Fitting a helical minibinder to an FHA domain from Gemmataceae

How can a small helical protein cover a patch of greasy side chains while also satisfying the charges around its rim? That is the problem posed by this site on an FHA domain-containing protein from Gemmataceae, where methionine, leucine and valine lie between aspartates and arginines. All structures here are computed, and each effect reflects how a model rates the predicted interface, with nothing measured.

The target sequence, possibly one domain of the protein, is: MRARLVSADGGPAIDLTKDMTLFGRDEDCDVRLEHKSVSKLHCVIVKTDGLLLLRDLGSTNGTRVNGQRVRRAALLPNDALAVANLKFVVKFGAELEKEDAEAGAKAKNDALAAQLRRNALPDVYPEPKTPKG

The starting binder, 85 residues long, is: GPPDEEAERRIVIRRLIRAMKRLQPLLQALREGRRPVDEKVVDFVERMQRVVEDAAENYPDRRIRDLAEPLLEFIRQIRRYIRQQ

The two are predicted to dock like this:
Amino acid sequence: MRARLVSADGGPAIDLTKDMTLFGRDEDCDVRLEHKSVSKLHCVIVKTDGLLLLRDLGSTNGTRVNGQRVRRAALLPNDALAVANLKFVVKFGAELEKEDAEAGAKAKNDALAAQLRRNALPDVYPEPKTPKG
Amino acid sequence: GPPDEEAERRIVIRRLIRAMKRLQPLLQALREGRRPVDEKVVDFVERMQRVVEDAAENYPDRRIRDLAEPLLEFIRQIRRYIRQQ
Repeated sequence: MRARLVSADGGPAIDLTKDMTLFGRDEDCDVRLEHKSVSKLHCVIVKTDGLLLLRDLGSTNGTRVNGQRVRRAALLPNDALAVANLKFVVKFGAELEKEDAEAGAKAKNDALAAQLRRNALPDVYPEPKTPKG
Repeated sequence: GPPDEEAERRIVIRRLIRAMKRLQPLLQALREGRRPVDEKVVDFVERMQRVVEDAAENYPDRRIRDLAEPLLEFIRQIRRYIRQQ
């Protein structure tokens, strides 16, 4: 199953290419969100049996789905996900398959995925503008 | 408790993260046909399962549980895949 987090601020998307994706500031995280409001180990998203399961890992500033602070949640297509103050829209299933067809195979060779790993384009991950916002 | 307990829990959490990082490329390689199912794969998966189970049983810490539960579900997926081969 293909899944993606689209930045609410128009930044680069985060492809969830792994079955488990760890989010946080720690260098061991799969998605390193280097903002001080994000915990070292903030949350994890698990792809299982066609579902996206979110688990907050005791983060200081919380993980929110559609504005609600959660410990655990099943993510649905088009849910709003916030990791501390960093906001995303969840995409998977038929809508993502349609969007991928439009983007084509170019996304696999696109610097977007490599840029997210290398952080080589300062096309910014959604930067938290304020931790209190 | 004391700071030694928190430090020990951080070590356990890191161990779970390392198990996660080892198991994911394994399942990906198995699905893509880059790695055959053999005794080394089975032994490795069993070893990781024991690491995760021991962490969950010996440390009633919410962070440890929240990592261990999805890891155990992921291990079940790997075992199911192995049985189908």

The binder's first helix faces the target's Met20, Leu22 and nearby acidic loops, while its third runs past the target's Leu57, Arg55, Arg71 and Arg72. Each round mutates the working design, the best so far, and is compared with it. Both chains have a methionine at position 20.

In the third helix, the binder's Glu69 forms salt bridges with the target's Arg55 and Arg72, and its Leu71 touches the target's Met20. What do E69F and L71A do together? They are predicted to impair binding. Phe69 rests against Arg55 without pairing charges, Ala71 has no steady contact, and the binder shifts. Either loss could be responsible.

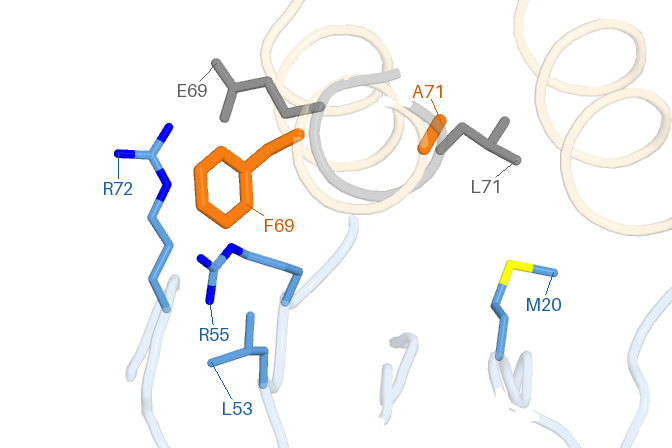
E69F and L71A near the target's Met20, Arg55 and Arg72, with old side chains gray, new ones orange and target residues blue. Each close-up shows one of several predicted models, with close polar atoms joined by dashes; only those that persist from model to model count as bonds in the text.

What if L71M alone replaces the leucine that touches the target's Met20? Predicted binding stays about the same, and the working design stands. The pose shifts, but Met71 keeps that contact, suggesting that either nonpolar side chain serves.

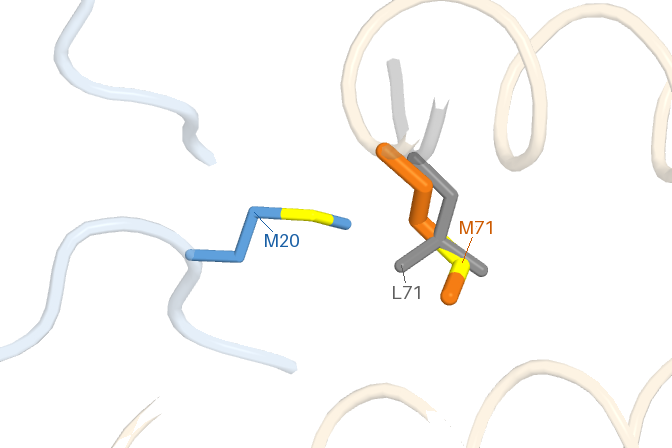
L71M beside the target's Met20.

The binder's Arg63, also in the third helix, only grazes the target's Leu57. How does R63T fare? It is predicted to improve binding and joins the working design. Thr63 hydrogen-bonds to the backbone of Leu57, which a short hydroxyl side chain can probably do with less loss of freedom than a long arginine.

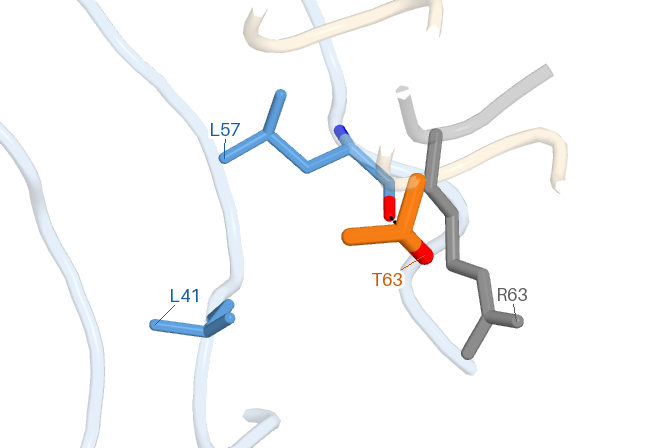
R63T with the target's Leu41 and Leu57.

The binder's Arg31, in the first helix, now brushes the target's Asp19, while its Leu67, in the third, lies against the target's Leu57. What follows from R31Q with L67E? The pair is predicted to impair binding severely. The model cannot place the binder reliably, so the new contacts are unknown. Burying a carboxylate against leucine is a plausible cost, although the mutations are not separated.

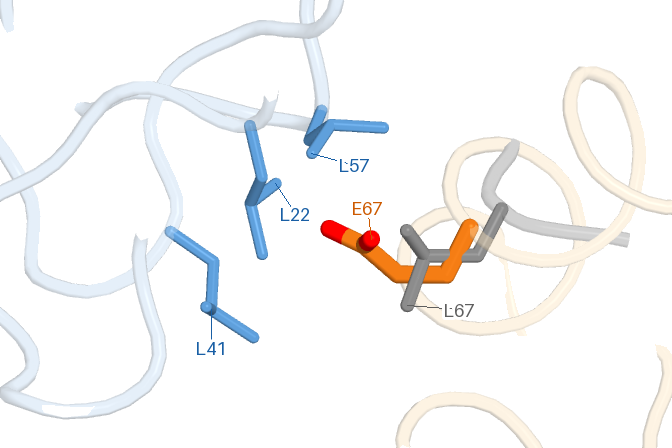
L67E, overlaid on the earlier pose, with the target's Leu22, Leu41 and Leu57.

In the first helix, the binder's Glu8 has no steady partner, and its Met20 contacts the target's Met20 and Leu22. What is the effect of E8R with M20A? Binding is predicted to suffer. Neither new residue holds a contact. Lost nonpolar packing at position 20 is the likelier cause, though Arg8 may contribute.

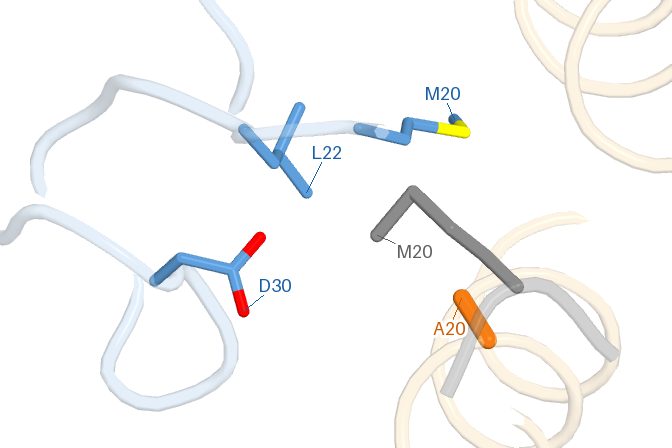
M20A facing the target's Met20, Leu22 and Asp30.

The binder's Gln24, in the first helix, hydrogen-bonds to the backbone of the target's Asp19 and Met20, and its Arg80, in the third, is at the edge of contact with the target's Asp49. How do Q24F and R80T turn out? They are predicted to impair binding greatly, and no trustworthy arrangement emerges. Phenylalanine cannot make glutamine's hydrogen bonds, which may explain this, but the paired change leaves the blame uncertain.

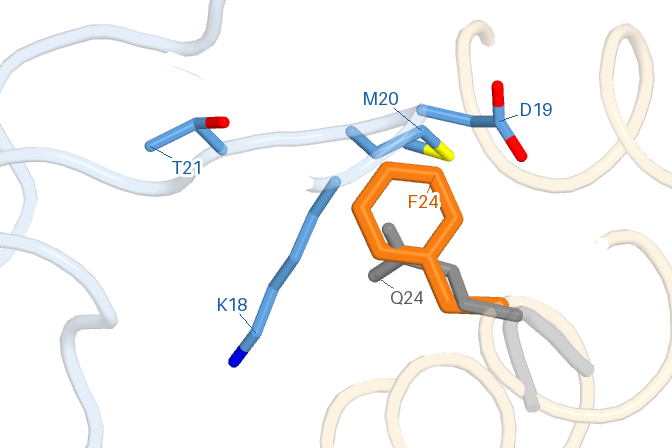
Q24F, overlaid on the earlier pose, with the target's Lys18, Asp19 and Met20.

In the third helix, the binder's Arg62 sits near the target's like-charged Arg71, while its Asp66 pairs with the target's Arg55 and Arg71 and touches Leu57. What comes of R62E with D66A? Together they are predicted to improve binding, and both are carried forward. Glu62 meets the target's Gly58, and Ala66 tucks against Arg55 and Leu57. Relieved repulsion and a small nonpolar contact may outweigh the lost salt bridges, though neither mutation can be credited alone.

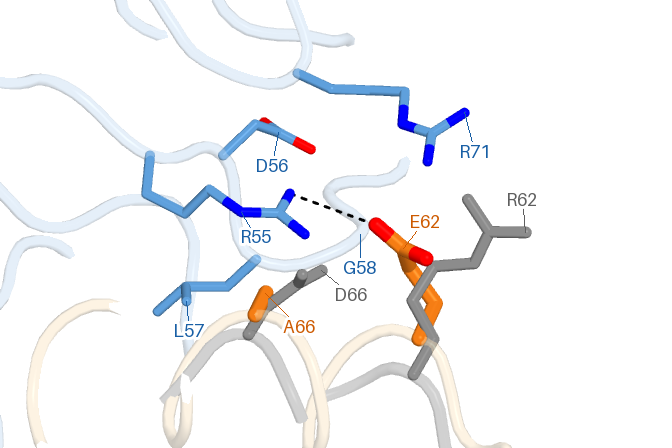
R62E and D66A with the target's Arg55, Leu57, Gly58 and Arg71.

Farther along that helix, the binder's Gln77 touches and hydrogen-bonds to the target's Thr48. What does Q77M change? Predicted binding hardly moves, and glutamine stays. Met77 still touches Thr48, so the hydrogen bond appears dispensable.

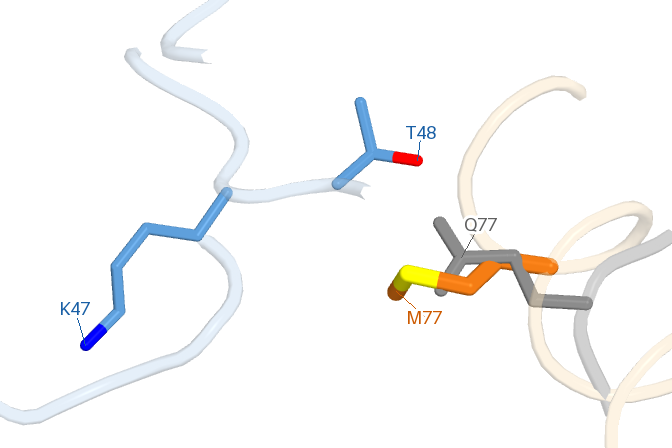
Q77M beside the target's Lys47 and Thr48.

The binder's Ile17, in the first helix, spans the target's Leu22, Asp28 and Leu41. How does I17V, one carbon smaller, compare? It is predicted to impair binding sharply. Val17 reaches only Leu22, so isoleucine's extra length seems necessary to bridge this patch.

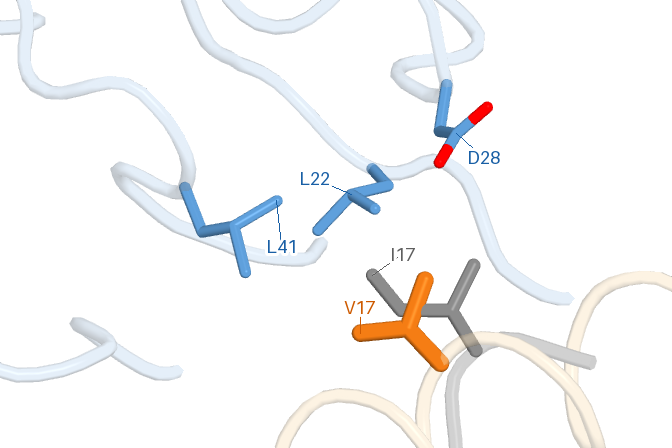
I17V with the target's Leu22, Asp28 and Leu41.

The binder's Leu67 rests on the target's Leu57. What happens with L67V? A large loss of binding is predicted. Val67 only skims the target's Leu41 and Leu57, and the nearby Glu69 loses its salt bridge to the target's Arg72. Being nonpolar is evidently insufficient without the reach.

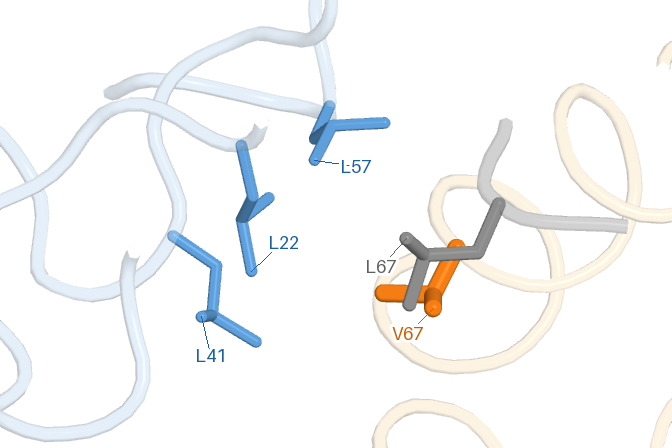
L67V with the target's Leu22, Leu41 and Leu57.

Where the binder's Met20 meets the target's Met20 and Leu22, what does M20F do? It is predicted to impair binding heavily. Phe20 touches the target's Met20 and Asp30 but misses Leu22, and the binder's Gln24 loses its hydrogen bond to Asp19. The rigid ring probably cannot settle where a flexible chain does.

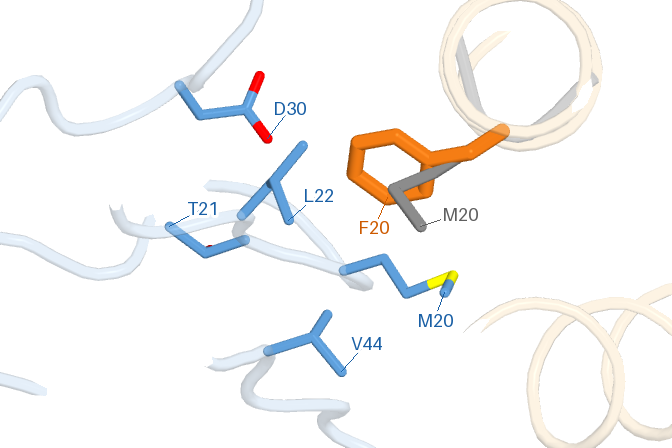
M20F among the target's Met20, Leu22, Asp30 and Val44.

The binder's Thr63 hydrogen-bonds to the backbone of the target's Leu57. What is the result of T63V, which swaps hydroxyl for methyl? Predicted binding falls steeply. Val63 has no such bond and scarcely meets the target's Leu41 and Leu57. Since the shapes are so alike, this points to the hydroxyl as the source of threonine's advantage.

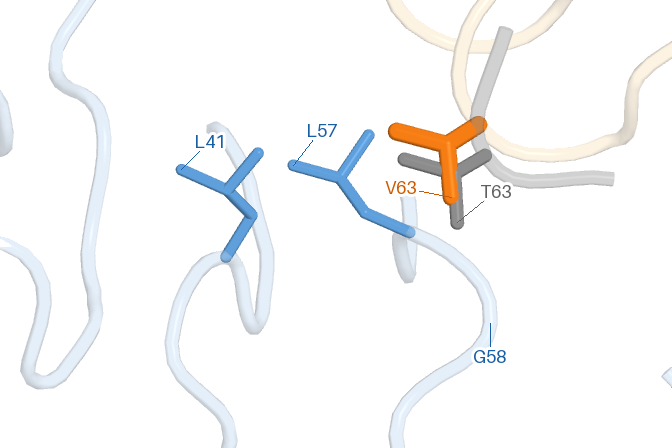
T63V with the target's Leu41, Leu57 and Gly58.

The binder's Lys21, in the first helix, hydrogen-bonds to the backbone of the target's Asp28 and forms a salt bridge with Asp30. How does K21A fare? The mutation is predicted to impair binding greatly. Ala21 makes no lasting contact, and the binder's Ile17 slips off the target's Leu41. Lysine likely fastens this helix to the acidic loop.

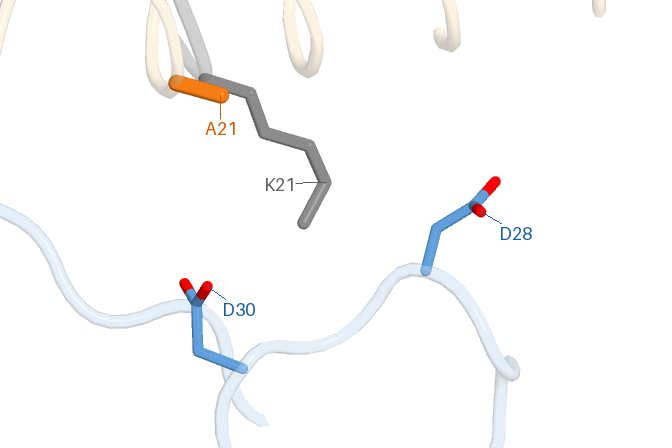
K21A facing the target's Asp28 and Asp30.

In the working design, the binder's Arg31 pairs with the target's Asp19, and its Glu69 with the target's Arg55 and Arg72. What do R31E and E69S bring? They are predicted to impair binding. Glu31 finds no stable partner, and Ser69 keeps only a hydrogen bond to Arg55. Charge pairing disappears at both places, and either could account for the decline.

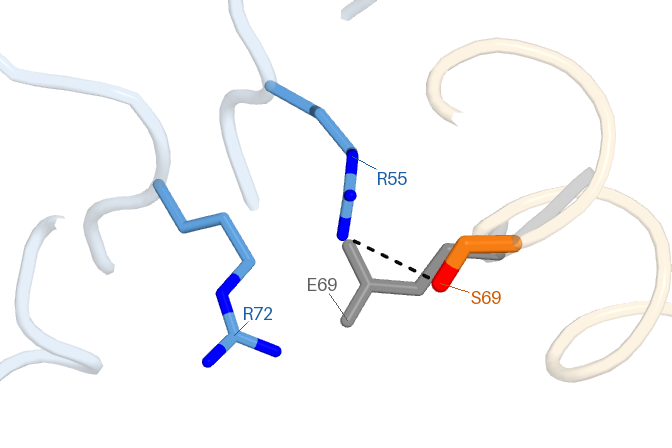
E69S with the target's Arg55 and Arg72.

What if L67Y puts an aromatic ring where the binder's Leu67 touches the target's Leu57? Binding is predicted to be much weaker. Tyr67 reaches the target's Met20, Leu22 and Leu57, but the binder's Ile17 loses Leu41 and its Ala66 loses Arg55. The ring may wedge its neighbours away, and with valine also disfavored, leucine's size seems well matched.

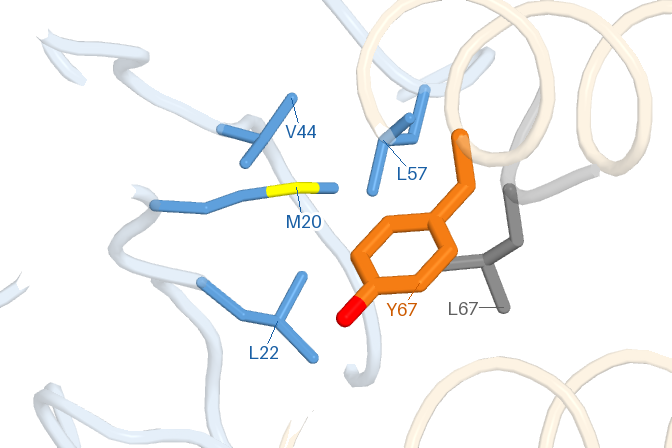
L67Y with the target's Met20, Leu22, Val44 and Leu57.

How does M20L compare with the binder's methionine, which lies across the target's Met20 and Leu22? It is predicted to impair binding. Leu20 keeps the target's Met20 but, like alanine and phenylalanine, misses Leu22. A long, unbranched chain seems to fit this space best.

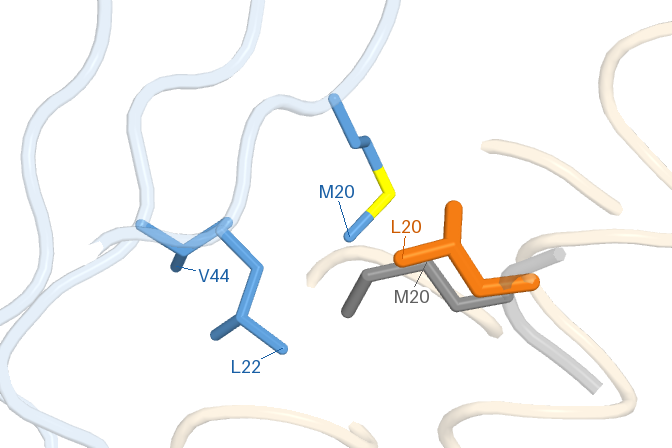
M20L with the target's Met20, Leu22 and Val44.

The binder's Glu69 bridges the target's Arg55 and Arg72. What does E69R do by itself? The reversal is predicted to impair binding. Arg69 leans on Arg55 but brings positive charge close to both arginines. A preference for an acid here would also fit the earlier rounds with phenylalanine and serine.

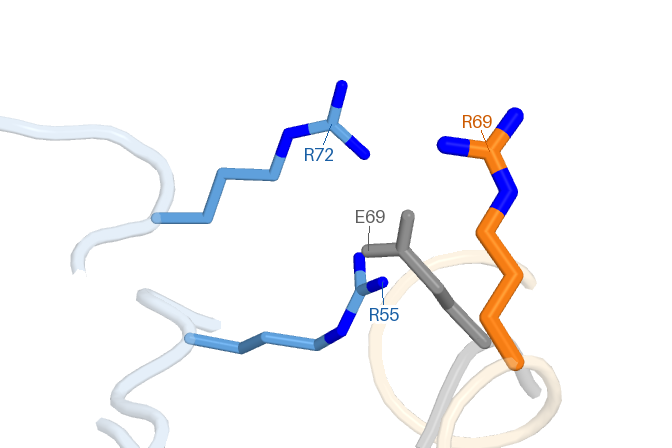
E69R with the target's Arg55 and Arg72.

The binder's Pro70, within the third helix, contacts the target's Met20 and Val44. What is the effect of P70V? It is predicted to improve binding and is kept. Val70 lies against the target's Met20 and Arg55, and the binder's Ile13 and Thr63 now touch Leu41, although its Arg31 and Gln77 lose their respective salt bridge and packing contact. Valine restores a backbone NH that proline lacks, so a more regular helix may seat better.

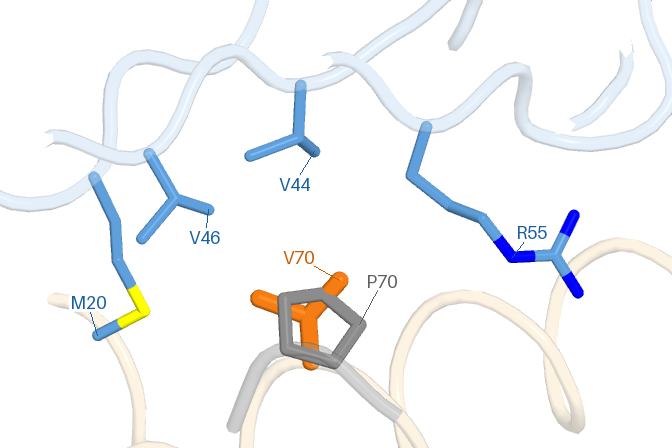
P70V with the target's Met20, Val44, Val46 and Arg55.

The best design overall carries R62E, R63T, D66A and P70V. It is predicted to bind far better than the start, with a confidently modelled interface in which Glu62 also forms a salt bridge with the target's Arg71.

Its sequence is: GPPDEEAERRIVIRRLIRAMKRLQPLLQALREGRRPVDEKVVDFVERMQRVVEDAAENYPDETIRALAEVLLEFIRQIRRYIRQQ

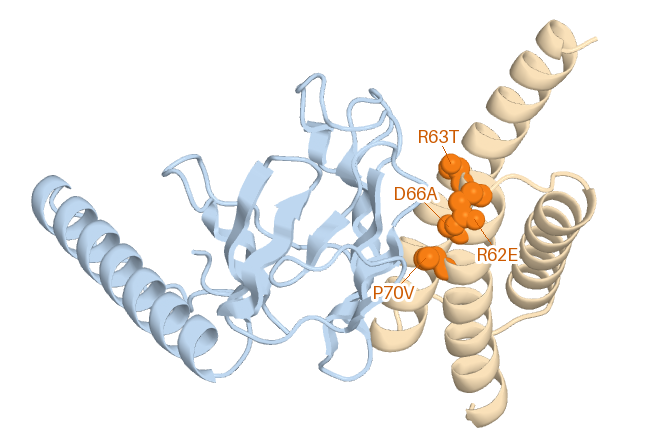
The final complex, with the target pale blue, the binder pale orange and side chains that differ from the start as orange spheres.

For this target, the predictions favor closely fitted nonpolar side chains at the centre: the binder's Ile17 across the target's Leu22 and Leu41, its Met20 and Val70 on the target's Met20, and its Leu67 on Leu57. They favor polar anchors around that core, with the binder's Lys21 at the Asp28 loop, the hydroxyl of Thr63 at the Leu57 backbone, and probably Gln24 at the backbone of the target's Asp19 and Met20. Facing the target's arginines, they favor an acid at binder position 69 and the combination of Glu62 with a small Ala66. Binder positions 71 and 77 tolerate methionine. The changes to avoid, by these predictions, are shorter side chains at binder positions 17, 20 and 67, aromatic rings at 20 and 67, removal of the polar anchors, and positive charge beside the target's arginines.